The target was an archaeal methylated-DNA-[protein]-cysteine S-methyltransferase DNA binding domain-containing protein.

Target sequence: MKHKTQFERDVLVATYRIPKGKLSTYKRIAMKIGRPKAYRAVANALHKNPLWPIIPCHRVVSSDGSFSGPKKGANARRNSLEKEGIPIIDGKAKITSQTLF

Starting minibinder, 94 residues: HLEGMSEEERLEYFVRSRMLADFKGYIEAAEKDPLLGSIMREVVASMSPEDRARYERNLELAEGRDPLSVTEKDEDVMFDFIVEALSEARRLLQ

Modelled complex:
Amino acid sequence: MKHKTQFERDVLVATYRIPKGKLSTYKRIAMKIGRPKAYRAVANALHKNPLWPIIPCHRVVSSDGSFSGPKKGANARRNSLEKEGIPIIDGKAKITSQTLF
Amino acid sequence: HLEGMSEEERLEYFVRSRMLADFKGYIEAAEKDPLLGSIMREVVASMSPEDRARYERNLELAEGRDPLSVTEKDEDVMFDFIVEALSEARRLLQ
Repeated sequence: MKHKTQFERDVLVATYRIPKGKLSTYKRIAMKIGRPKAYRAVANALHKNPLWPIIPCHRVVSSDGSFSGPKKGANARRNSLEKEGIPIIDGKAKITSQTLF
Repeated sequence: HLEGMSEEERLEYFVRSRMLADFKGYIEAAEKDPLLGSIMREVVASMSPEDRARYERNLELAEGRDPLSVTEKDEDVMFDFIVEALSEARRLLQ
């Protein structure tokens, strides 16, 4: 944290708080940290996350349920989220009011 | 206790419980591993006096602590410690 911006810290904190069995979106994280237009920067911060799975970046997806970023990392995140009980349909996470954090 | 809580309150309780477990887990590992112990001391030494005092209070209270007693400032200090210590440990063990 010593060498991370406040924005990057806020993103990691908001992501850490997402419980197993729930998910969020980059846009929703951006709104929660008071930066509603910064959803691309949220995604960038999470793709640099060195502490997976303690900071559970696999629980954050695009608003349509797709998994952003390079294919290998996106596949790993999709598999981890599915293992936690989130349905994957046509390669996308199913977002419902019951699972959205 | 838990039966009287809203869904929001139950989720917050669960999150705080997990953070307490992660915090304790690193402390226990650092007691057994000299490298993790030295990283812990370096991370603590880099803290402001205010943060260090809160870290020490979190450490004293860690055993059996009620998640509802965890304040936002407690969380901030525990979270920063967990992330900094684990990041450094992973860097050194690669």

Every structure and effect on binding here was a prediction model's guess, presumably a reasonable one, and none was measured.

## Candidate 1: D76Q and E84P

We began with two swaps in the binder's fourth helix, D76Q and E84P. D76 formed a salt bridge with the target's R9, while E84 only grazed the target's M1 and K2.

The candidate ranked worse, so the starting design remained our baseline. No reliable binding pose emerged. Glutamine lacks aspartate's charge and proline tends to break helices, so either swap could have been responsible.

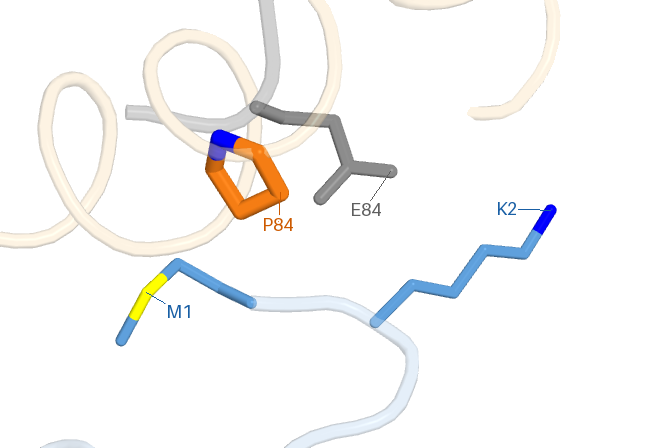
E84P near target M1 and K2, with the old side chain in gray, the new one in orange and target residues in blue. Only one of the repeated predictions is pictured each time, with dashes for its possible hydrogen bonds; a bond that most other predictions lack is treated as absent in the text.

## Candidate 2: S87T

Next, S87T added a methyl group to a helix 4 serine that brushed the target's P50 and L51.

Predicted affinity rose sharply, and this became the baseline. T87 itself only skimmed target K4 and L51, but elsewhere binder D22, V83 and E84 gained packing against target I54, K4 and M1, respectively. Perhaps the small addition helped the binder settle more snugly.

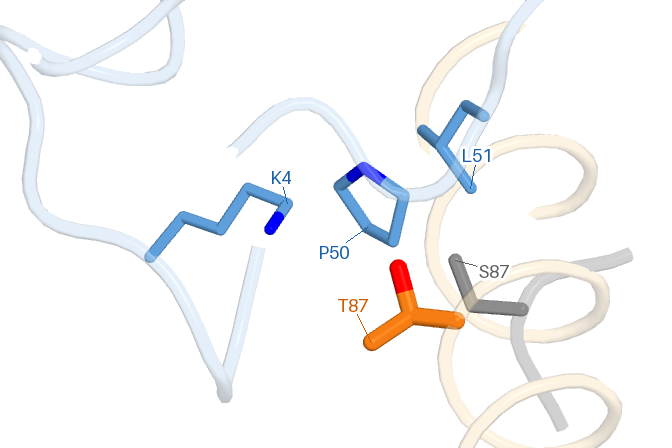
S87T beside target K4, P50 and L51.

## Candidate 3: D22M and R90V

Here D22M was paired with R90V. D22, in helix 1, hydrogen-bonded to target Y16 and lay against I54. R90, in helix 4, hydrogen-bonded to the target backbone at P50 and W52 and rested on P50 and L51.

This pair came out far behind in the prediction, with no trustworthy placement on the target. Neither new side chain could replace those hydrogen bonds, a plausible cause.

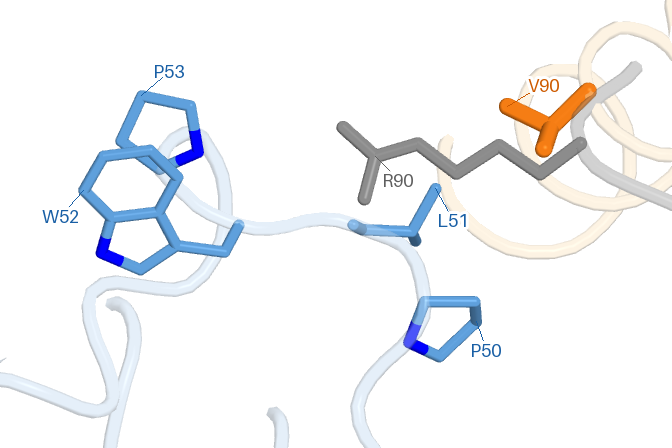
R90V with target P50, L51, W52 and P53.

## Candidate 4: L11M

In helix 1, L11M exchanged one hydrophobic residue for another. The leucine had leaned on the target's P19 and F101.

The swap was predicted to destabilize the complex severely. M11 kept both partners, and binder E75 gained a salt bridge to target R17. However, binder M19 lost its backbone hydrogen bond to target Y16, and binder D22 and V83 lost their packing on target I54 and K4. The more flexible methionine may have seated the helix differently.

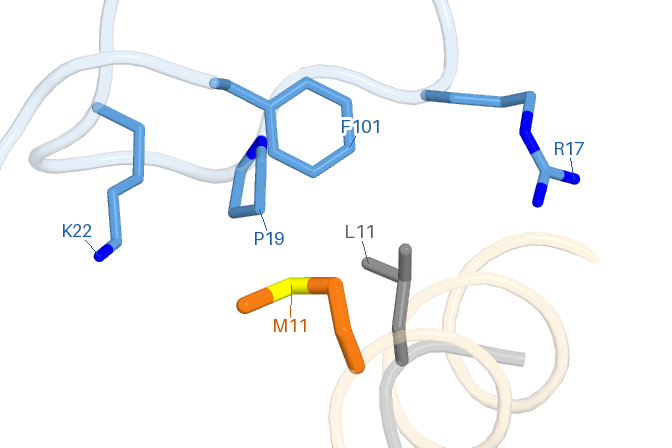
L11M among target R17, P19, K22 and F101.

## Candidate 5: R18A and F79Y

R18A and F79Y changed helices 1 and 4 together. R18 lay against target Y16 and hydrogen-bonded to its backbone, though close to the target's similarly charged R59. F79 nestled among target M1, L12, V13, Y16 and I55.

Predicted affinity fell steeply, and the binder's position became uncertain. Alanine gave up the side-chain hydrogen bond, and tyrosine brought a hydroxyl to a greasy patch; either might have hurt.

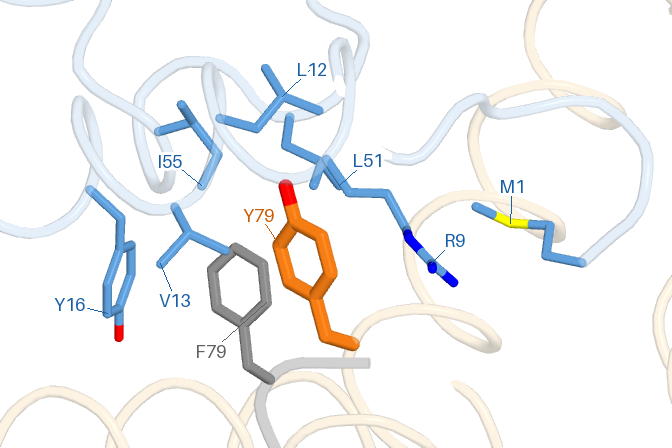
F79Y with target residues including L12, V13, Y16 and I55.

## Candidate 6: D76L and F79Y

F79Y returned with D76L, altering both that hydrophobic contact and the aspartate that paired with target R9.

The candidate ranked far worse. The pose shifted: L76 met target V13, while Y79 kept V13 and Y16 but left M1, L12 and I55 for R17. Helix 1 also rearranged its contacts, with binder M19 losing its backbone hydrogen bond to target Y16. The missing charge, the added hydroxyl or both probably favored the slide.

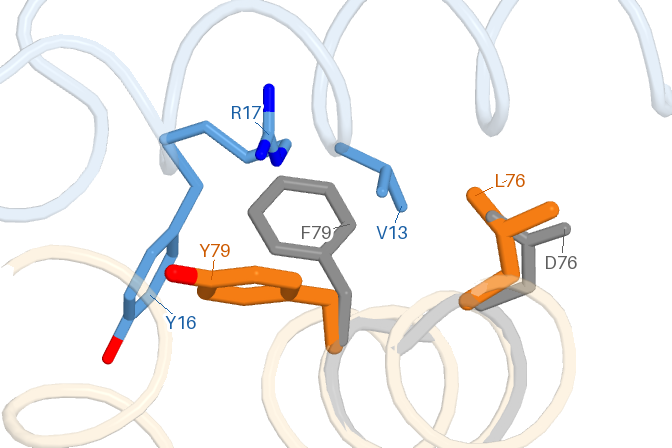
F79Y and D76L near target V13, Y16 and R17, with the old binder laid onto the new pose.

## Candidate 7: T87I

T87I revisited the binder threonine that sat lightly against target K4 and L51.

The prediction put isoleucine far behind and offered no dependable pose. Both residues branch at the beta carbon, so branching alone seemed insufficient. The position probably needed threonine's small size, its hydroxyl or both.

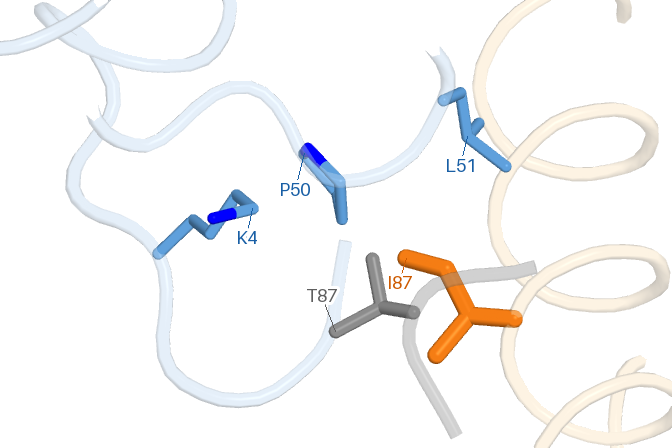
T87I next to target K4, P50 and L51.

## Candidate 8: R18N and E84D

R18N and E84D each shortened a side chain. R18 held target Y16 through packing and a hydrogen bond. E84 rested on target M1 and K2 and hydrogen-bonded to the backbone of K2 and H3.

Together they lowered predicted affinity greatly. N18 had no stable partner, and D84 bonded to the target's M1 backbone instead. Despite some new contacts elsewhere, those lost with L11M disappeared again. Reach may have mattered at either position.

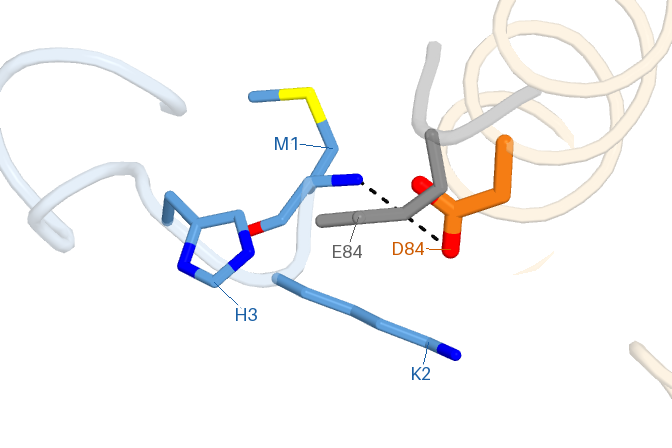
E84D alongside target M1, K2 and H3.

## Candidate 9: D22L and D80E

Two binder aspartates changed in D22L and D80E. D22 contacted target Y16 and I54, and D80 made a salt bridge with target R9.

This candidate ranked far below the baseline and could not be placed with confidence. Leucine's inability to hydrogen-bond through its side chain was one suspect, although the longer glutamate might also have fitted poorly.

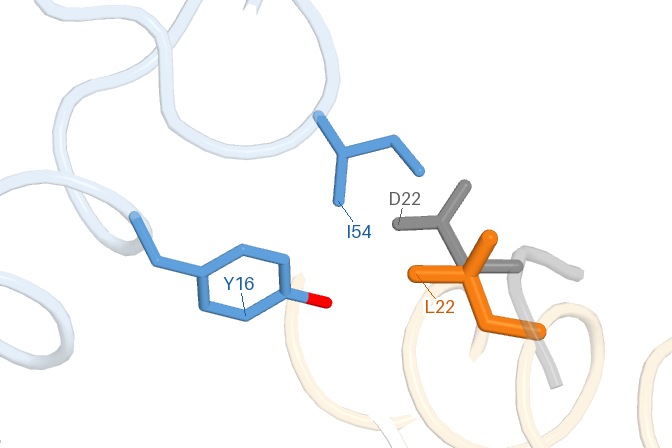
D22L facing target Y16 and I54.

## Candidate 10: L11F and R18Y

L11F and R18Y put aromatic rings into helix 1. The leucine had touched target P19 and F101, and the arginine had bonded to the backbone of target Y16.

A large destabilization was predicted, with no clear arrangement of the complex. The rigid rings may have crowded the surface, or tyrosine may have missed arginine's hydrogen bond.

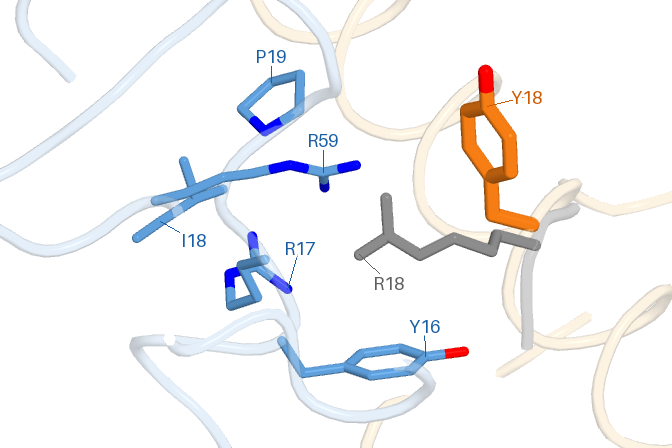
R18Y, laid onto the baseline pose, near target Y16, R17, I18, P19 and R59.

## Candidate 11: D22G and I82V

D22G and I82V trimmed the binder around target I54. D22 lay against it while bonding to target Y16, and I82, in helix 4, just reached it.

The pair landed far behind in the prediction, leaving the pose unresolved. Glycine removes the side chain and tends to loosen helices, a likely cost, though valine's share was unknown.

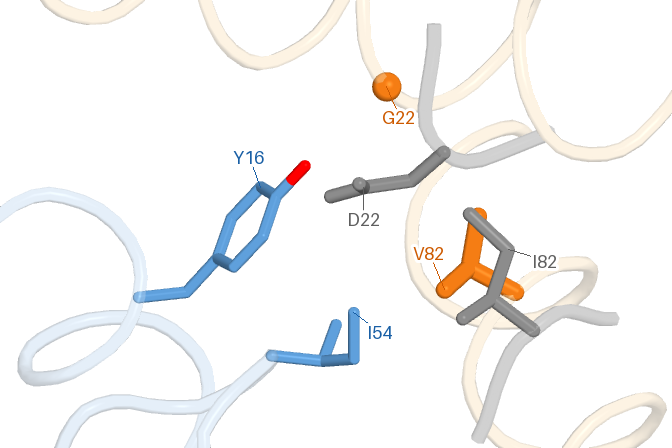
D22G and I82V with target Y16 and I54.

## Candidate 12: E75F and I82L

Then came E75F and I82L, both in helix 4. E75 had no lasting contact with the target, and I82 only grazed target I54.

The candidate ranked far better, and both swaps entered the baseline. F75 now lay against target Y16, while L82 had no steady partner there. Extra aromatic packing around the tyrosine was an appealing explanation, but leucine, a good helix former, could also have helped.

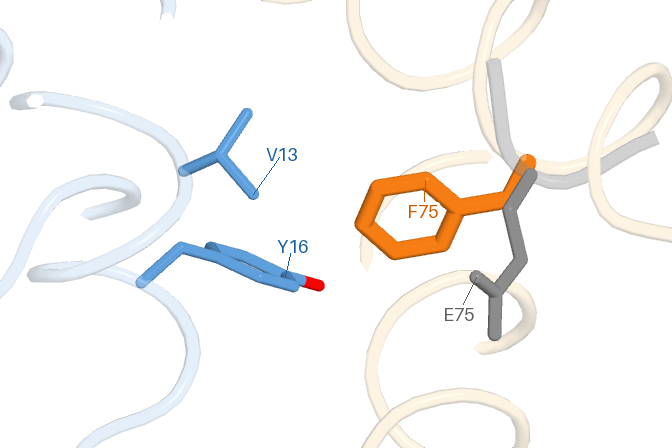
E75F by target V13 and Y16.

## Candidate 13: R90V

R90V now appeared alone. In this baseline, the arginine simply rested on target P50.

Predicted affinity dropped a long way. V90 scarcely reached P50, and distant contacts vanished too: binder R18's backbone hydrogen bond to target Y16, and the packing of binder D22 and D80 on target I54 and M1. The long arginine may have steadied this end of the interface.

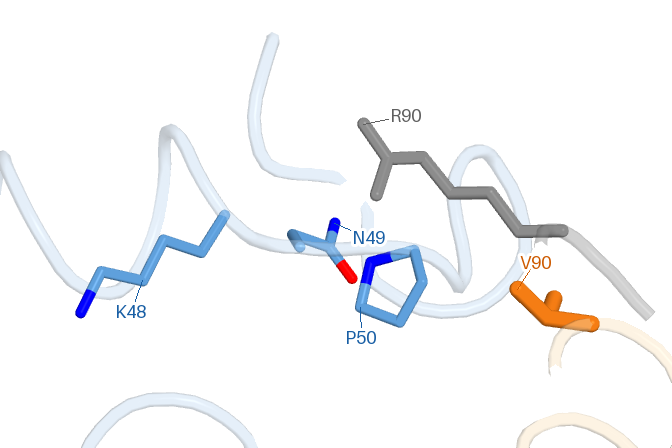
R90V near target K48, N49 and P50.

## Candidate 14: R18M and D22R

R18M and D22R sat one turn apart in helix 1. R18 now hydrogen-bonded to the target backbone at Y16 and I54 and lay against Y16 and P56. D22 still held target Y16 and I54.

These swaps were predicted to destabilize the complex heavily, and no convincing pose remained. Any relief from repulsion by target R59 was apparently outweighed by lost hydrogen bonds or the charge reversal at binder position 22.

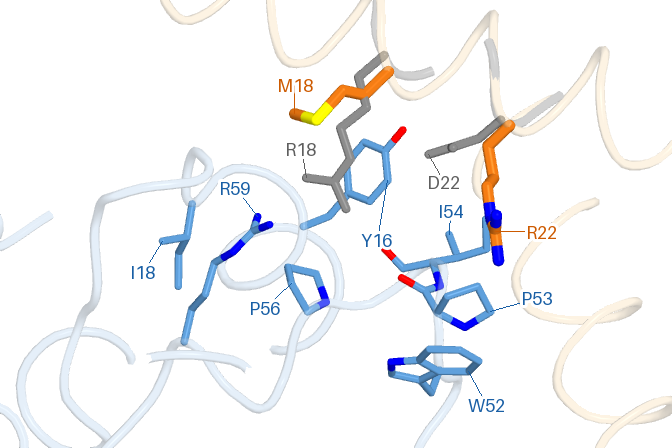
R18M and D22R, laid onto the baseline pose, with target residues including Y16, I54, P56 and R59.

## Candidate 15: Y26F and M40R

Y26F removed a hydroxyl in helix 1, and M40R added a charge in helix 2. Neither original residue consistently touched the target.

This candidate came out ahead in the prediction and became the baseline. The new residues made no steady target contact either, so contacts did not explain the gain. An effect on the binder's own fold was possible.

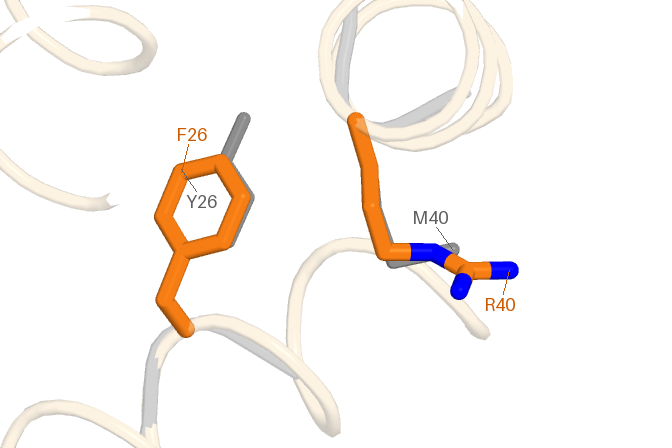
Y26F and M40R, with no target residue close enough to be drawn.

## Candidate 16: R18W and F79V

R18W replaced the arginine bonded to target Y16, while F79V shrank the side chain lodged among target M1, L12, V13, Y16 and I55.

The combination ranked far worse and lacked a well-defined pose. Valine probably underfilled the patch, and tryptophan may have been unable to mimic arginine's geometry, but their effects could not be separated.

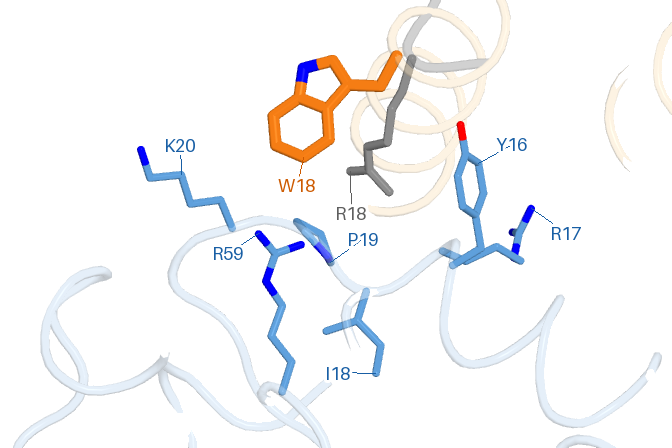
R18W, laid onto the baseline pose, near target Y16, R17, I18, P19, K20 and R59.

## What the target wanted

The best design was candidate 15, carrying Y26F, M40R, E75F, I82L and S87T. It ranked far better than the start, and its interface was predicted with confidence.

Final sequence: HLEGMSEEERLEYFVRSRMLADFKGFIEAAEKDPLLGSIRREVVASMSPEDRARYERNLELAEGRDPLSVTEKDFDVMFDFLVEALTEARRLLQ

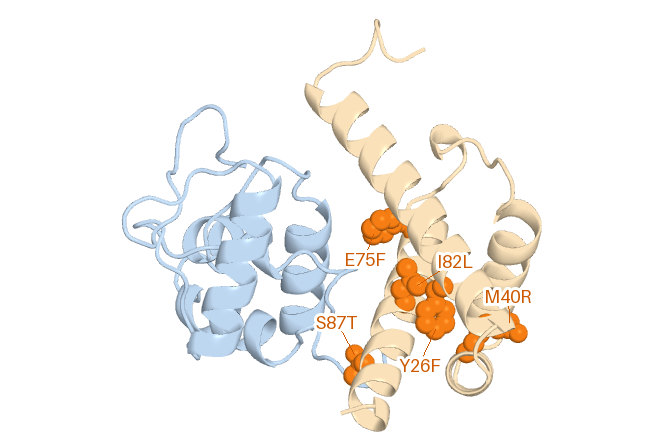
The whole final complex, with the target in pale blue, the binder in pale orange and side chains that differ from the start as orange spheres.

The predictions favored a binder that surrounded target Y16 with helices 1 and 4. Binder R18 and D22 supplied side-chain hydrogen bonds, M19 added a backbone bond, and V15 and the aromatic F75 supplied packing. Nearby, binder E12 paired with target R17, and binder position 11, against target F101, preferred leucine to methionine.

Along helix 4, the favored design kept acidic D76 and D80 opposite target R9, and phenylalanine at 79 in the hydrophobic patch around target L12, V13 and I55. The binder's nonpolar V83 and L86 covered target L51 and I54, and its E84 reached the target's N-terminal backbone. Binder position 87 did best with threonine, which finally hydrogen-bonded to target K4, and position 90 with a long arginine against target P50.

The clearest swaps to avoid were L11M, T87I and R90V, each predicted to be very costly alone. Every candidate that replaced binder R18, D22, D76, F79, D80 or E84 also fell behind, although always with two swaps at once. On that evidence, the predictions favored preserving those charged and aromatic anchors and seeking gains at positions that had made little or no contact.